# Fitting a nanobody to an acidic, aromatic patch on a ferredoxin

A surface that mixes oily side chains with carboxylates poses a chemical problem: a binder must cover the former without stripping water from the latter and leaving them unpaired. The target here, the non-heme iron oxygenase ferredoxin subunit from a Gemmatimonadales bacterium, offered such a surface to a nanobody. Nothing below was measured; every structure and outcome was computed.

Target sequence: MSGDTVTGENWVRVAALSQCVESGCIHAVSPGGQDIVVIRWEDEIYALEDNCSHQDFPLSDGIVENGQIECVFHGAKFDVRSGKATQLPAIKPVRTYPVRIEGDEIFIQLD

Starting nanobody: QVQLVESGGGLVQAGGSLTLSCVASGRTDDINYVGWFRQAPGKEREFVAAIHWSRGTTNYADSVKGRFTISRDDAKNTVYLQMNSLKPEETAVYYCAAAVVVRLPGSPELIIYWGQGTQVTVSS

Backbone model:
């Protein structure tokens, strides 16, 4: 794979960096229709599946704090970097996507 | 501050129906979601259904999809849970909950307010 720019296959644009506030998150939809939560934490951008594991809540309706995103009703938390569940009742991780930033454009790798 | 008062619980035979109500008061404009949870004896509290306060979108636990319907009456600040085709294993205390997202600079918080619960008993 080409290593350091958005020049390879499987990268898609999902959001603008200017849409992302620190310690916040936004909902985005990939060209294939996947719901993505895009998160800015400590000036880094992360992308996860926008679903609280098995209850179909958008994670983007929750909050970002301490490097974790918290689901609205369940107390479930997920590490923004790895997608791993960090607080019950969450057990299964959420999918993460590699992120590249080109100017103001945020790209994720679907494959 | 948000206060929640549930009503509508009771005894019903398996296969029957029951409607729960949850009246919200206080700072209801701050609410993001209202939902229902249930707790059977000896088990952990589990999610049942939720409705987004302003958008009206709904979420259901897999075990109740197609049988339960959550709805909101904006004029009364009231959320309803219509429960059809009830099963004995759905015997539990049902709690109304309201989720409030506090947008503080650098310190957002997610606060859950709980009602006192209403007993639902499904007999065979």
């Amino acid at each position: 794979m080409s290593g350091d720019t958005v020049t390879g296959e499987n990268w898609v644009r999902v959001a603008a960096l200017s849409q992302c506030v620190e310690s916040g998150c936004i909902h985005a939809v990939s060209p294939g229709g996947q719901d993505i939560v895009v998160i800015r934490w400590e000036d880094e951008i992360y992308a996860l599946e926008d679903n609280c594991s098995h209850q179909d809540f958008p994670l983007s309706d929750g909050i970002v704090e301490n490097g974790q995103i918290e689901c609205v009703f369940h107390g479930a938390k997920f590490d923004v970097r790895s997608g791993k569940a960090t607080q019950l009742p969450a057990i299964k991780p959420v999918r993460t996507y590699p992120v590249r930033i080109e100017g103001d454009e945020i790209f994720i790798q679907l494959d | 501050q948000v206060q929640l008062v549930e009503s509508g619980g009771g005894l019903v035979q398996a296969g029957g129906s029951l409607t729960l109500s949850c009246v919200a008061s206080g700072r209801t404009d701050d609410i993001n979601y209202v939902g229902w949870f249930r707790q059977a004896p000896g088990k952990e509290r589990e999610f049942v259904a939720a409705i987004h306060w302003s958008r009206g979108t709904t979420n259901y636990a897999d075990s109740v999809k197609g049988r339960f319907t959550i709805s909101r009456d904006d004029a009364k600040n009231t959320v309803y849970l219509q429960m059809n085709s009830l099963k004995p294993e759905e015997t539990a205390v049902y709690y109304c909950a309201a989720a409030v997202v506090v947008r503080l600079p650098g310190s957002p918080e997610l606060i859950i307010y709980w009602g006192q619960g209403t007993q639902v008993t499904v007999s065979s």

Numbering runs sequentially along each chain, without an antibody scheme. In the starting model, the binder's Tyr33 and framework residues Phe37 and Phe47 gathered around target Phe57 and Phe73. Binder Tyr33 and Arg55 engaged target Asp61, while Leu110, in the CDR3 loop, lay against target Ile63, Glu70 and Val72. Each variant was built from the best design so far, the incumbent, and compared with it.

## CDR2 and the target's aspartates

With Arg55Met + Asn59Thr + Pro108Phe, the binder's predicted hold loosened greatly. In CDR2, Arg55 had formed a salt bridge to target Asp61, and Asn59 a hydrogen bond to the backbone of target Asp56. In CDR3, Pro108 had grazed target Ile63, Val64 and Glu65. Methionine removed a charge and phenylalanine added bulk, but no reliable pose emerged to show what mattered.

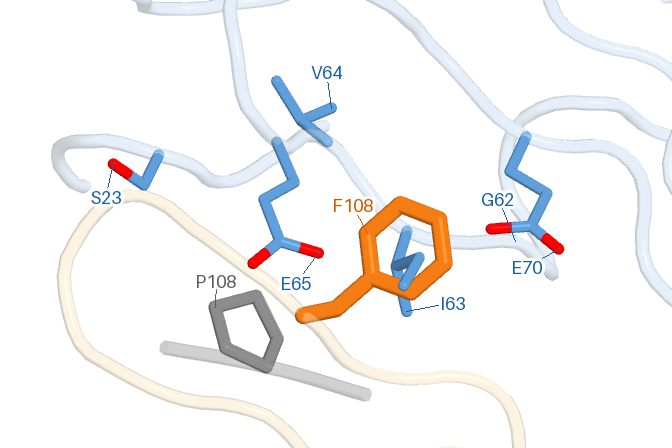
Pro108Phe laid onto the incumbent's pose near target Ile63, Val64 and Glu65, with the old side chain gray, the new one orange and target residues blue. Dashes in these pictures mark polar contacts in a single prediction; the discussion ignores those that don't recur across predictions.

Gly35Lys + Arg55Lys + Glu109Asp was expected to weaken binding severely, and the complex could not be modelled with confidence. Gly35 in CDR1 had lightly touched target Phe73, so a long, charged lysine may have crowded that ring. The other replacements conserved charge but shortened the reach toward target Asp61 and Ile63.

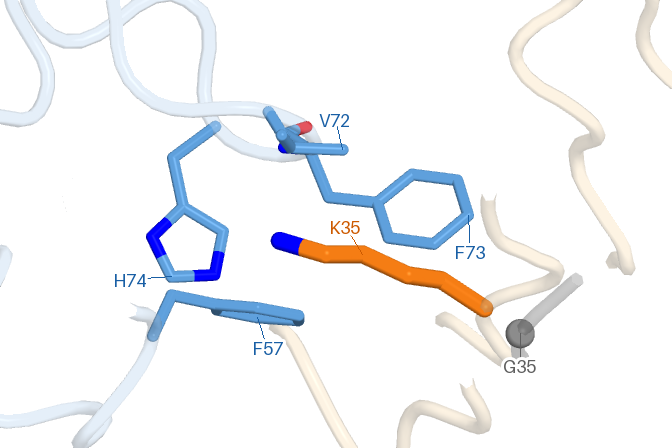
Gly35Lys laid onto the incumbent's pose beside target Phe57, Val72, Phe73 and His74.

His52Asn + Asn59Val was favorable for predicted binding and became the incumbent. In CDR2, His52 had scarcely reached target Asp61, whereas Asn52 hydrogen-bonded to it. Val59 gave up the backbone bond to target Asp56 and rested against that residue and Phe57. An amide suits a carboxylate and valine suits an aromatic neighbor, although neither replacement could be credited alone.

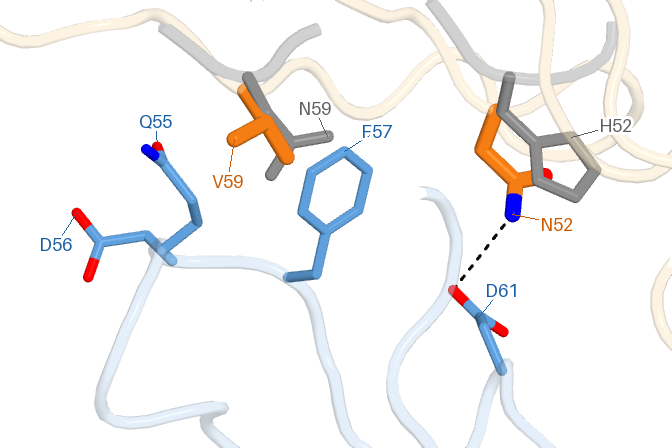
His52Asn + Asn59Val with target Gln55, Asp56, Phe57 and Asp61.

With Asn52His + Arg55Lys + Val59Asn applied, modelled binding was reduced. Asn59 recovered its backbone bond, but His52 and Lys55 only brushed target Asp61, giving up the hydrogen bond and salt bridge. Binder Lys65 also lost its salt bridge to target Asp56. Because the variant undid the preceding gain, lysine's own effect remained uncertain.

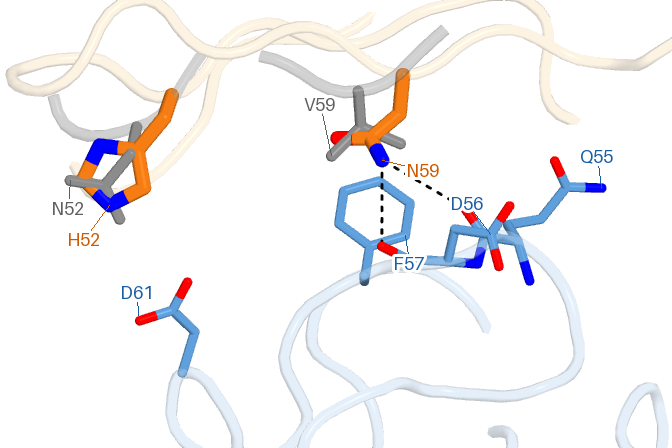
Asn52His + Val59Asn with target Asp56, Phe57 and Asp61.

## CDR3 and the target strand

Asn32Ala + Pro108Asn + Ile112Thr brought a predicted affinity gain and was carried forward. Pro108 had leaned on target Ile63. Asn108 kept that contact, hydrogen-bonded to the backbones of target Ser23 and Val64, and used its own backbone to bond with target Glu65. Proline has neither a side-chain amide nor a backbone NH, which made this a plausible, though unisolated, source of the gain.

Thr112 in CDR3 stayed against target Phe73, and Ala32 in CDR1 remained peripheral. Elsewhere, binder Ala99 gained contact with target Val72, while binder Ala50 lost target Phe73 and the salt bridge from binder Lys65 disappeared.

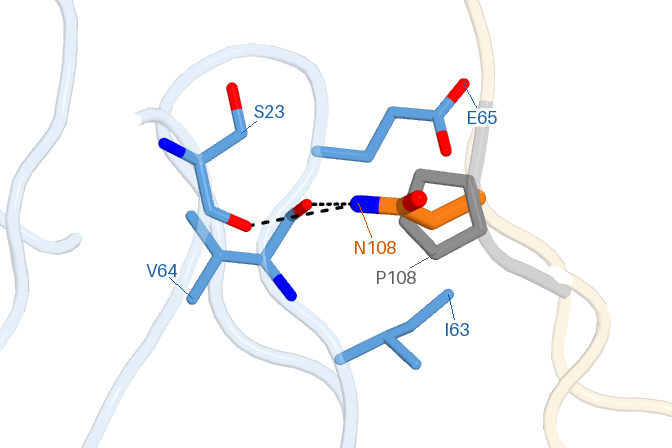
Pro108Asn with target Ser23, Ile63, Val64 and Glu65.

With Val59Asn + Asn108Pro + Leu110Arg, the computed hold slackened sharply, leaving no dependable pose. Proline removed the groups that had bonded to the target strand. Arginine put a long, charged side chain where leucine had covered target Ile63, Glu70 and Val72. The nearby glutamate apparently did not compensate for the combined changes.

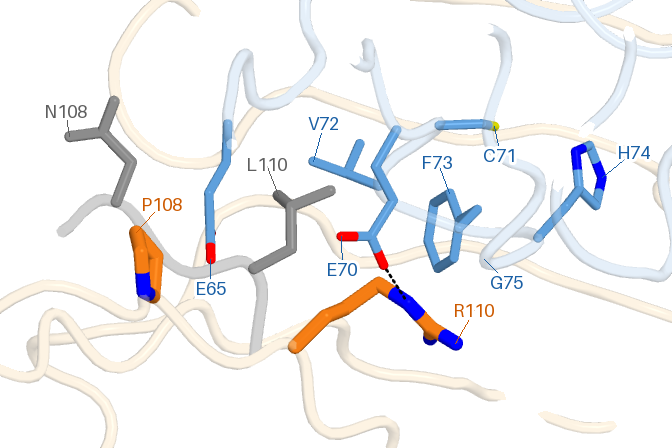
Asn108Pro + Leu110Arg with target Glu65, Glu70, Val72 and Phe73.

## Around the target's phenylalanines

Val59Tyr + Ala99Thr was expected to weaken binding substantially. Tyr59 kept target Phe57 but traded Asp56 for Pro58. In CDR3, Ala99 had touched target Val72 and Phe73, whereas Thr99 retained only Val72. Binder Thr112 also lost Phe73, although binder Ala50 regained it. The larger side chains may have disturbed how that ring was seated.

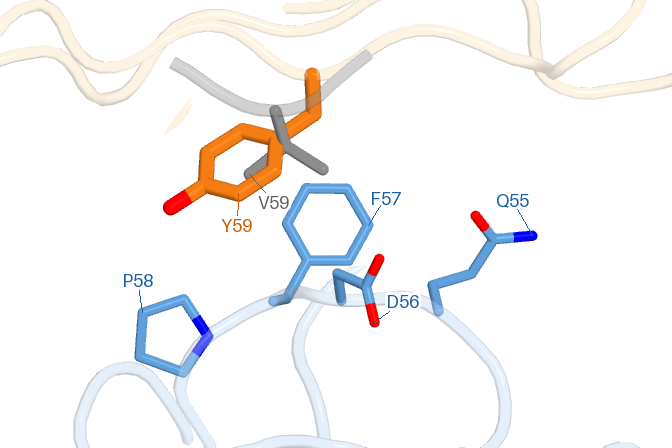
Val59Tyr with target Asp56, Phe57 and Pro58.

Tyr33Asn + Gly106Asp + Ser107Phe was strongly unfavorable for predicted binding and gave no convincing complex. Tyr33 in CDR1 had spanned target Phe57, Val72 and Phe73 while hydrogen-bonding to Asp61, a surface too broad for asparagine to cover. In CDR3, Gly106 had made no lasting contact and Ser107 had skimmed target Glu65, so the tyrosine's loss was the likeliest cause.

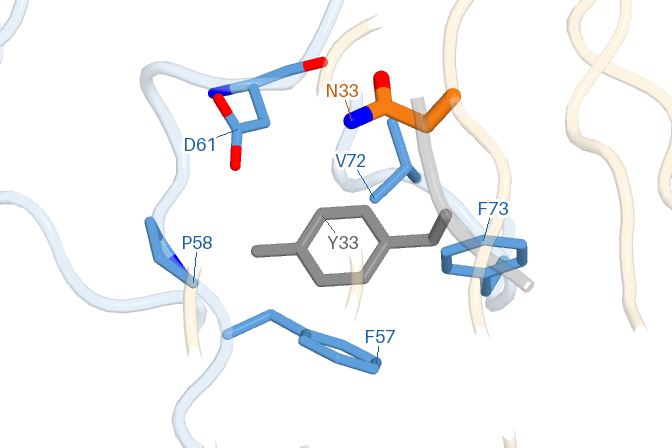
Tyr33Asn with target Phe57, Asp61, Val72 and Phe73.

With Val34Pro + Ser107Ala + Leu110Val applied, computed binding was greatly reduced, and the binder's placement became uncertain. Val34 in CDR1 had hardly touched target Phe73, but proline could have distorted the backbone next to binder Tyr33. Ala107 dropped a peripheral hydroxyl, and Val110 had less reach than leucine toward target Ile63 and Val72.

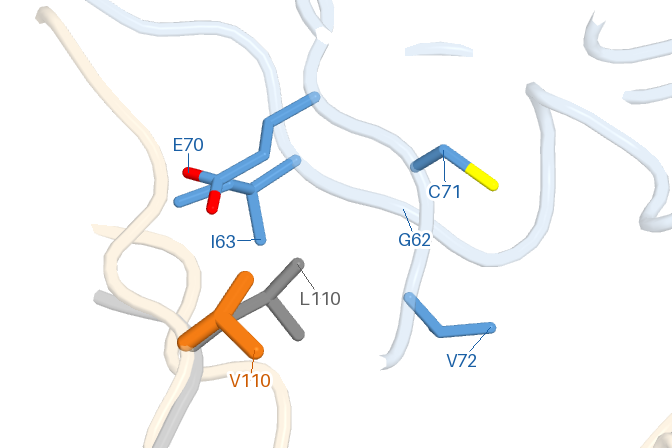
Leu110Val laid onto the incumbent's pose near target Ile63, Glu70 and Val72.

Tyr33Arg + Asn52Leu produced a large predicted affinity loss, with no trustworthy pose. Both original residues had hydrogen-bonded to target Asp61. Leucine's side chain cannot do so, and arginine, although complementary in charge, was probably a poor substitute for a ring among the target's phenylalanines.

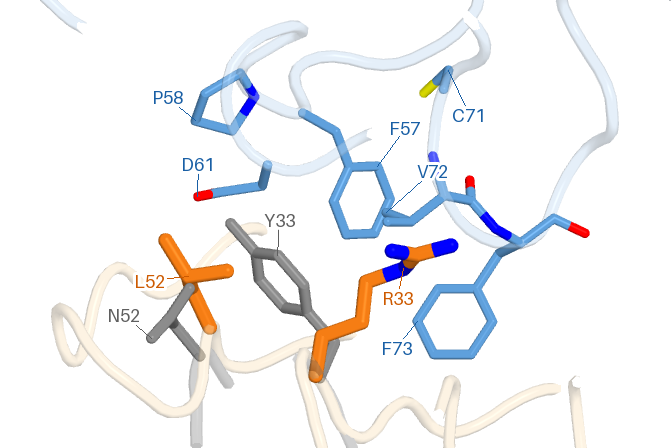
Tyr33Arg + Asn52Leu laid onto the incumbent's pose near target Phe57, Asp61 and Phe73.

## Across the center and rim

With Val59Asn + Ser107Tyr, the predicted hold was essentially unchanged, and the incumbent stayed. Asn59 still lay against target Phe57 but no longer Asp56, while Tyr107 found no steady partner. Binder Arg103 gained a hydrogen bond to the backbone of target Ser60. Valine therefore seemed dispensable at position 59 in this setting.

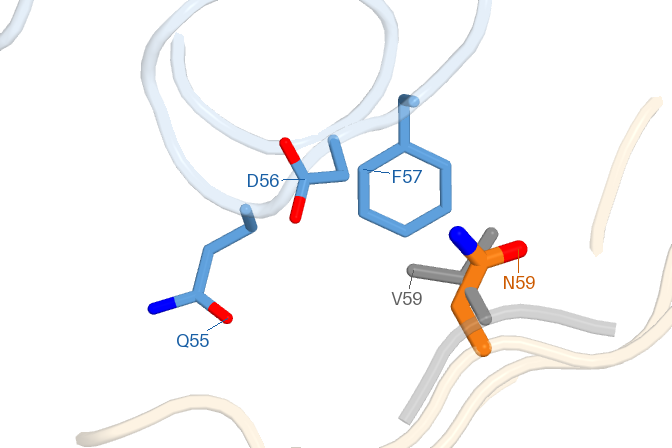
Val59Asn with target Gln55, Asp56 and Phe57.

Tyr33Phe + Leu110Val was expected to impair binding severely, and no clear docking emerged. Phenylalanine kept the ring but lacked the hydroxyl for target Asp61, while valine shortened the side chain covering target Ile63 and Val72. Either could have been responsible: replacements that look conservative may still remove the atoms an interface uses.

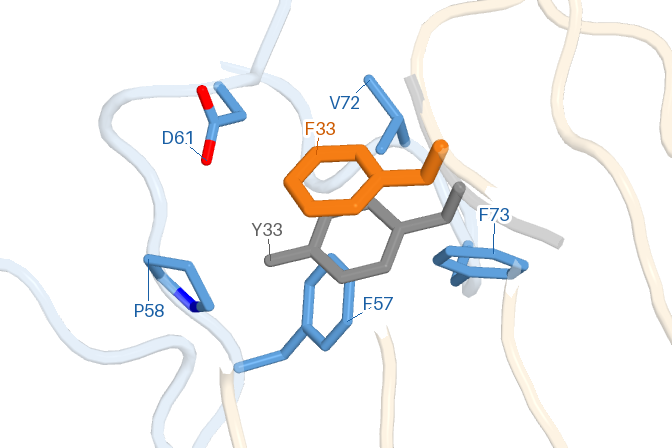
Tyr33Phe with target Phe57, Asp61, Val72 and Phe73.

Ser107Asn + Asn108Pro was highly unfavorable for modelled binding and yielded no reliable arrangement. Position 107 had only brushed target Glu65 and had already accepted tyrosine in a neutral variant. Suspicion thus fell on losing Asn108 and its bonds to target Ser23, Val64 and Glu65. Earlier designs had docked with proline, so its cost probably depended on the surrounding replacements.

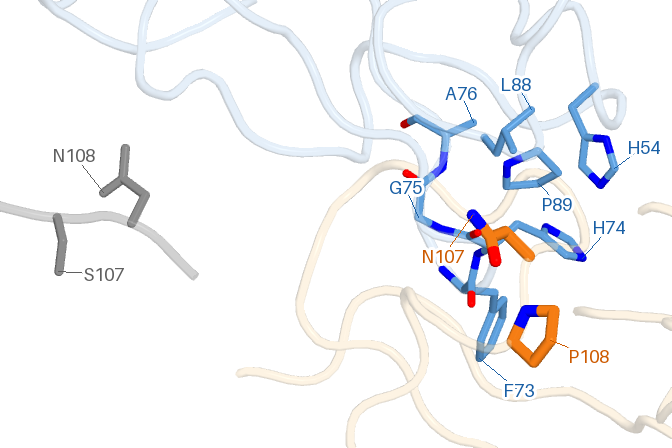
Ser107Asn + Asn108Pro laid onto the incumbent's pose, with target His54, Phe73, His74 and Leu88.

With Asn52His + Arg55Ser + Ser107Gln applied, predicted binding was roughly maintained, and the incumbent was kept. His52 barely reached target Asp61, Ser55 and Gln107 had no stable contacts, and binder Val101 lost target Ile63. The contacts did not explain why this cost so little, but the outcome suggested that CDR2's bonds to Asp61 were not essential in this background.

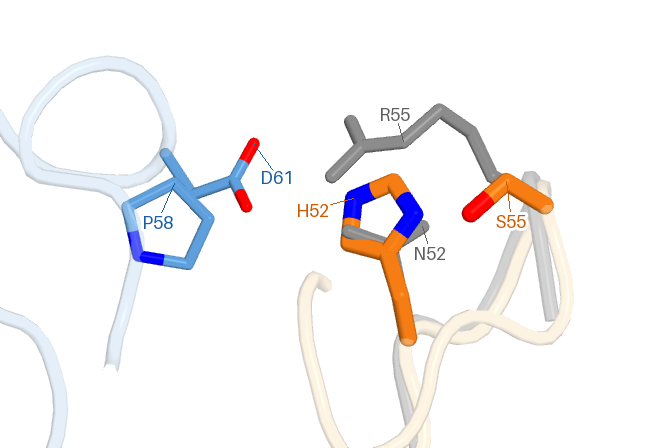
Asn52His + Arg55Ser with target Pro58 and Asp61.

Ala99Val + Leu110His led to a steep predicted affinity loss, without a credible pose. Valine added branching where alanine had fitted against target Val72 and Phe73, and histidine placed a polar ring at leucine's largely oily contact. Crowding at position 99 would agree with the threonine variant, though neither tested that position alone.

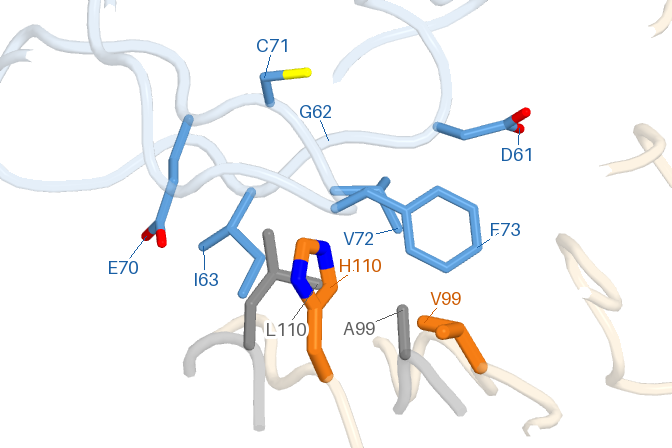
Ala99Val + Leu110His with target Ile63, Glu70, Val72 and Phe73.

With Gly35Ser + Arg103Asn, the modelled hold loosened greatly, and the binder adopted a different pose. Ser35 lacked glycine's light contact with target Phe73. In CDR3, Asn103 hydrogen-bonded to target Arg81, whereas Arg103 had had no steady partner. That bond belonged to the altered pose, and even serine may have been too large at position 35 for the original one.

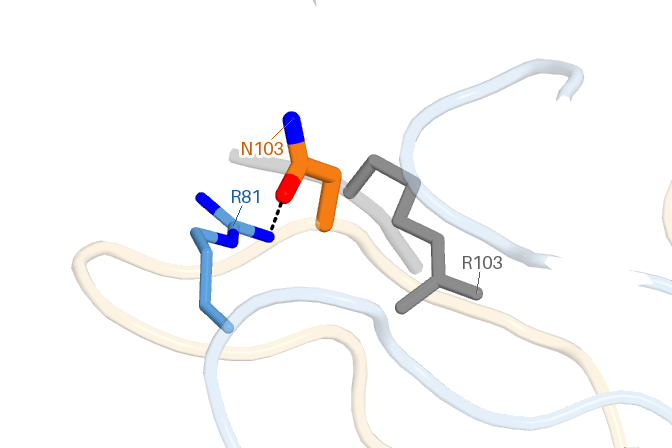
Arg103Asn with target Arg81, the incumbent laid onto the variant's pose.

## The whole interface

The best design carried Asn32Ala + His52Asn + Asn59Val + Pro108Asn + Ile112Thr. It was predicted to bind far better than the start, with moderate confidence in its modelled interface.

Final nanobody: QVQLVESGGGLVQAGGSLTLSCVASGRTDDIAYVGWFRQAPGKEREFVAAINWSRGTTVYADSVKGRFTISRDDAKNTVYLQMNSLKPEETAVYYCAAAVVVRLPGSNELITYWGQGTQVTVSS

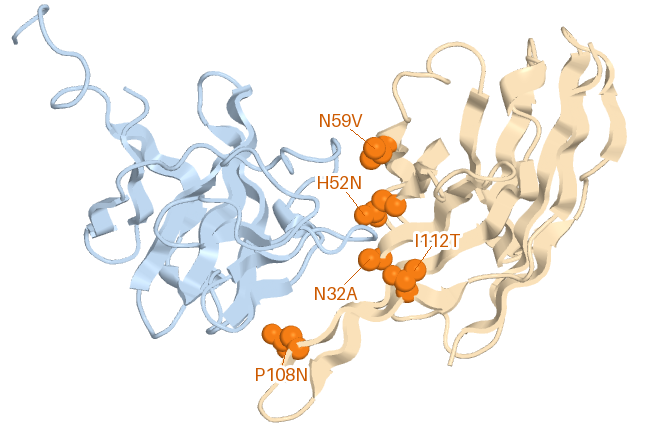
The final complex, with the target pale blue, the binder pale orange and side chains that differ from the start as orange spheres.

The predictions favored a binder that enclosed target Phe57 and Phe73 with the rings of Tyr33, Phe37 and Phe47, although the latter two were never varied. They favored tyrosine at 33, whose hydroxyl could reach target Asp61, small residues at 35 and 99, leucine at 110 over target Ile63 and Val72, and asparagine at 108 to bond with the target's backbone. Binder positions 52, 55, 59 and 107 appeared more flexible in their requirements.

Since replacements came in groups, the cautions are inferences. The models argued against adding bulk beside target Phe73, replacing binder Tyr33, making Leu110 shorter or polar, and returning proline to position 108.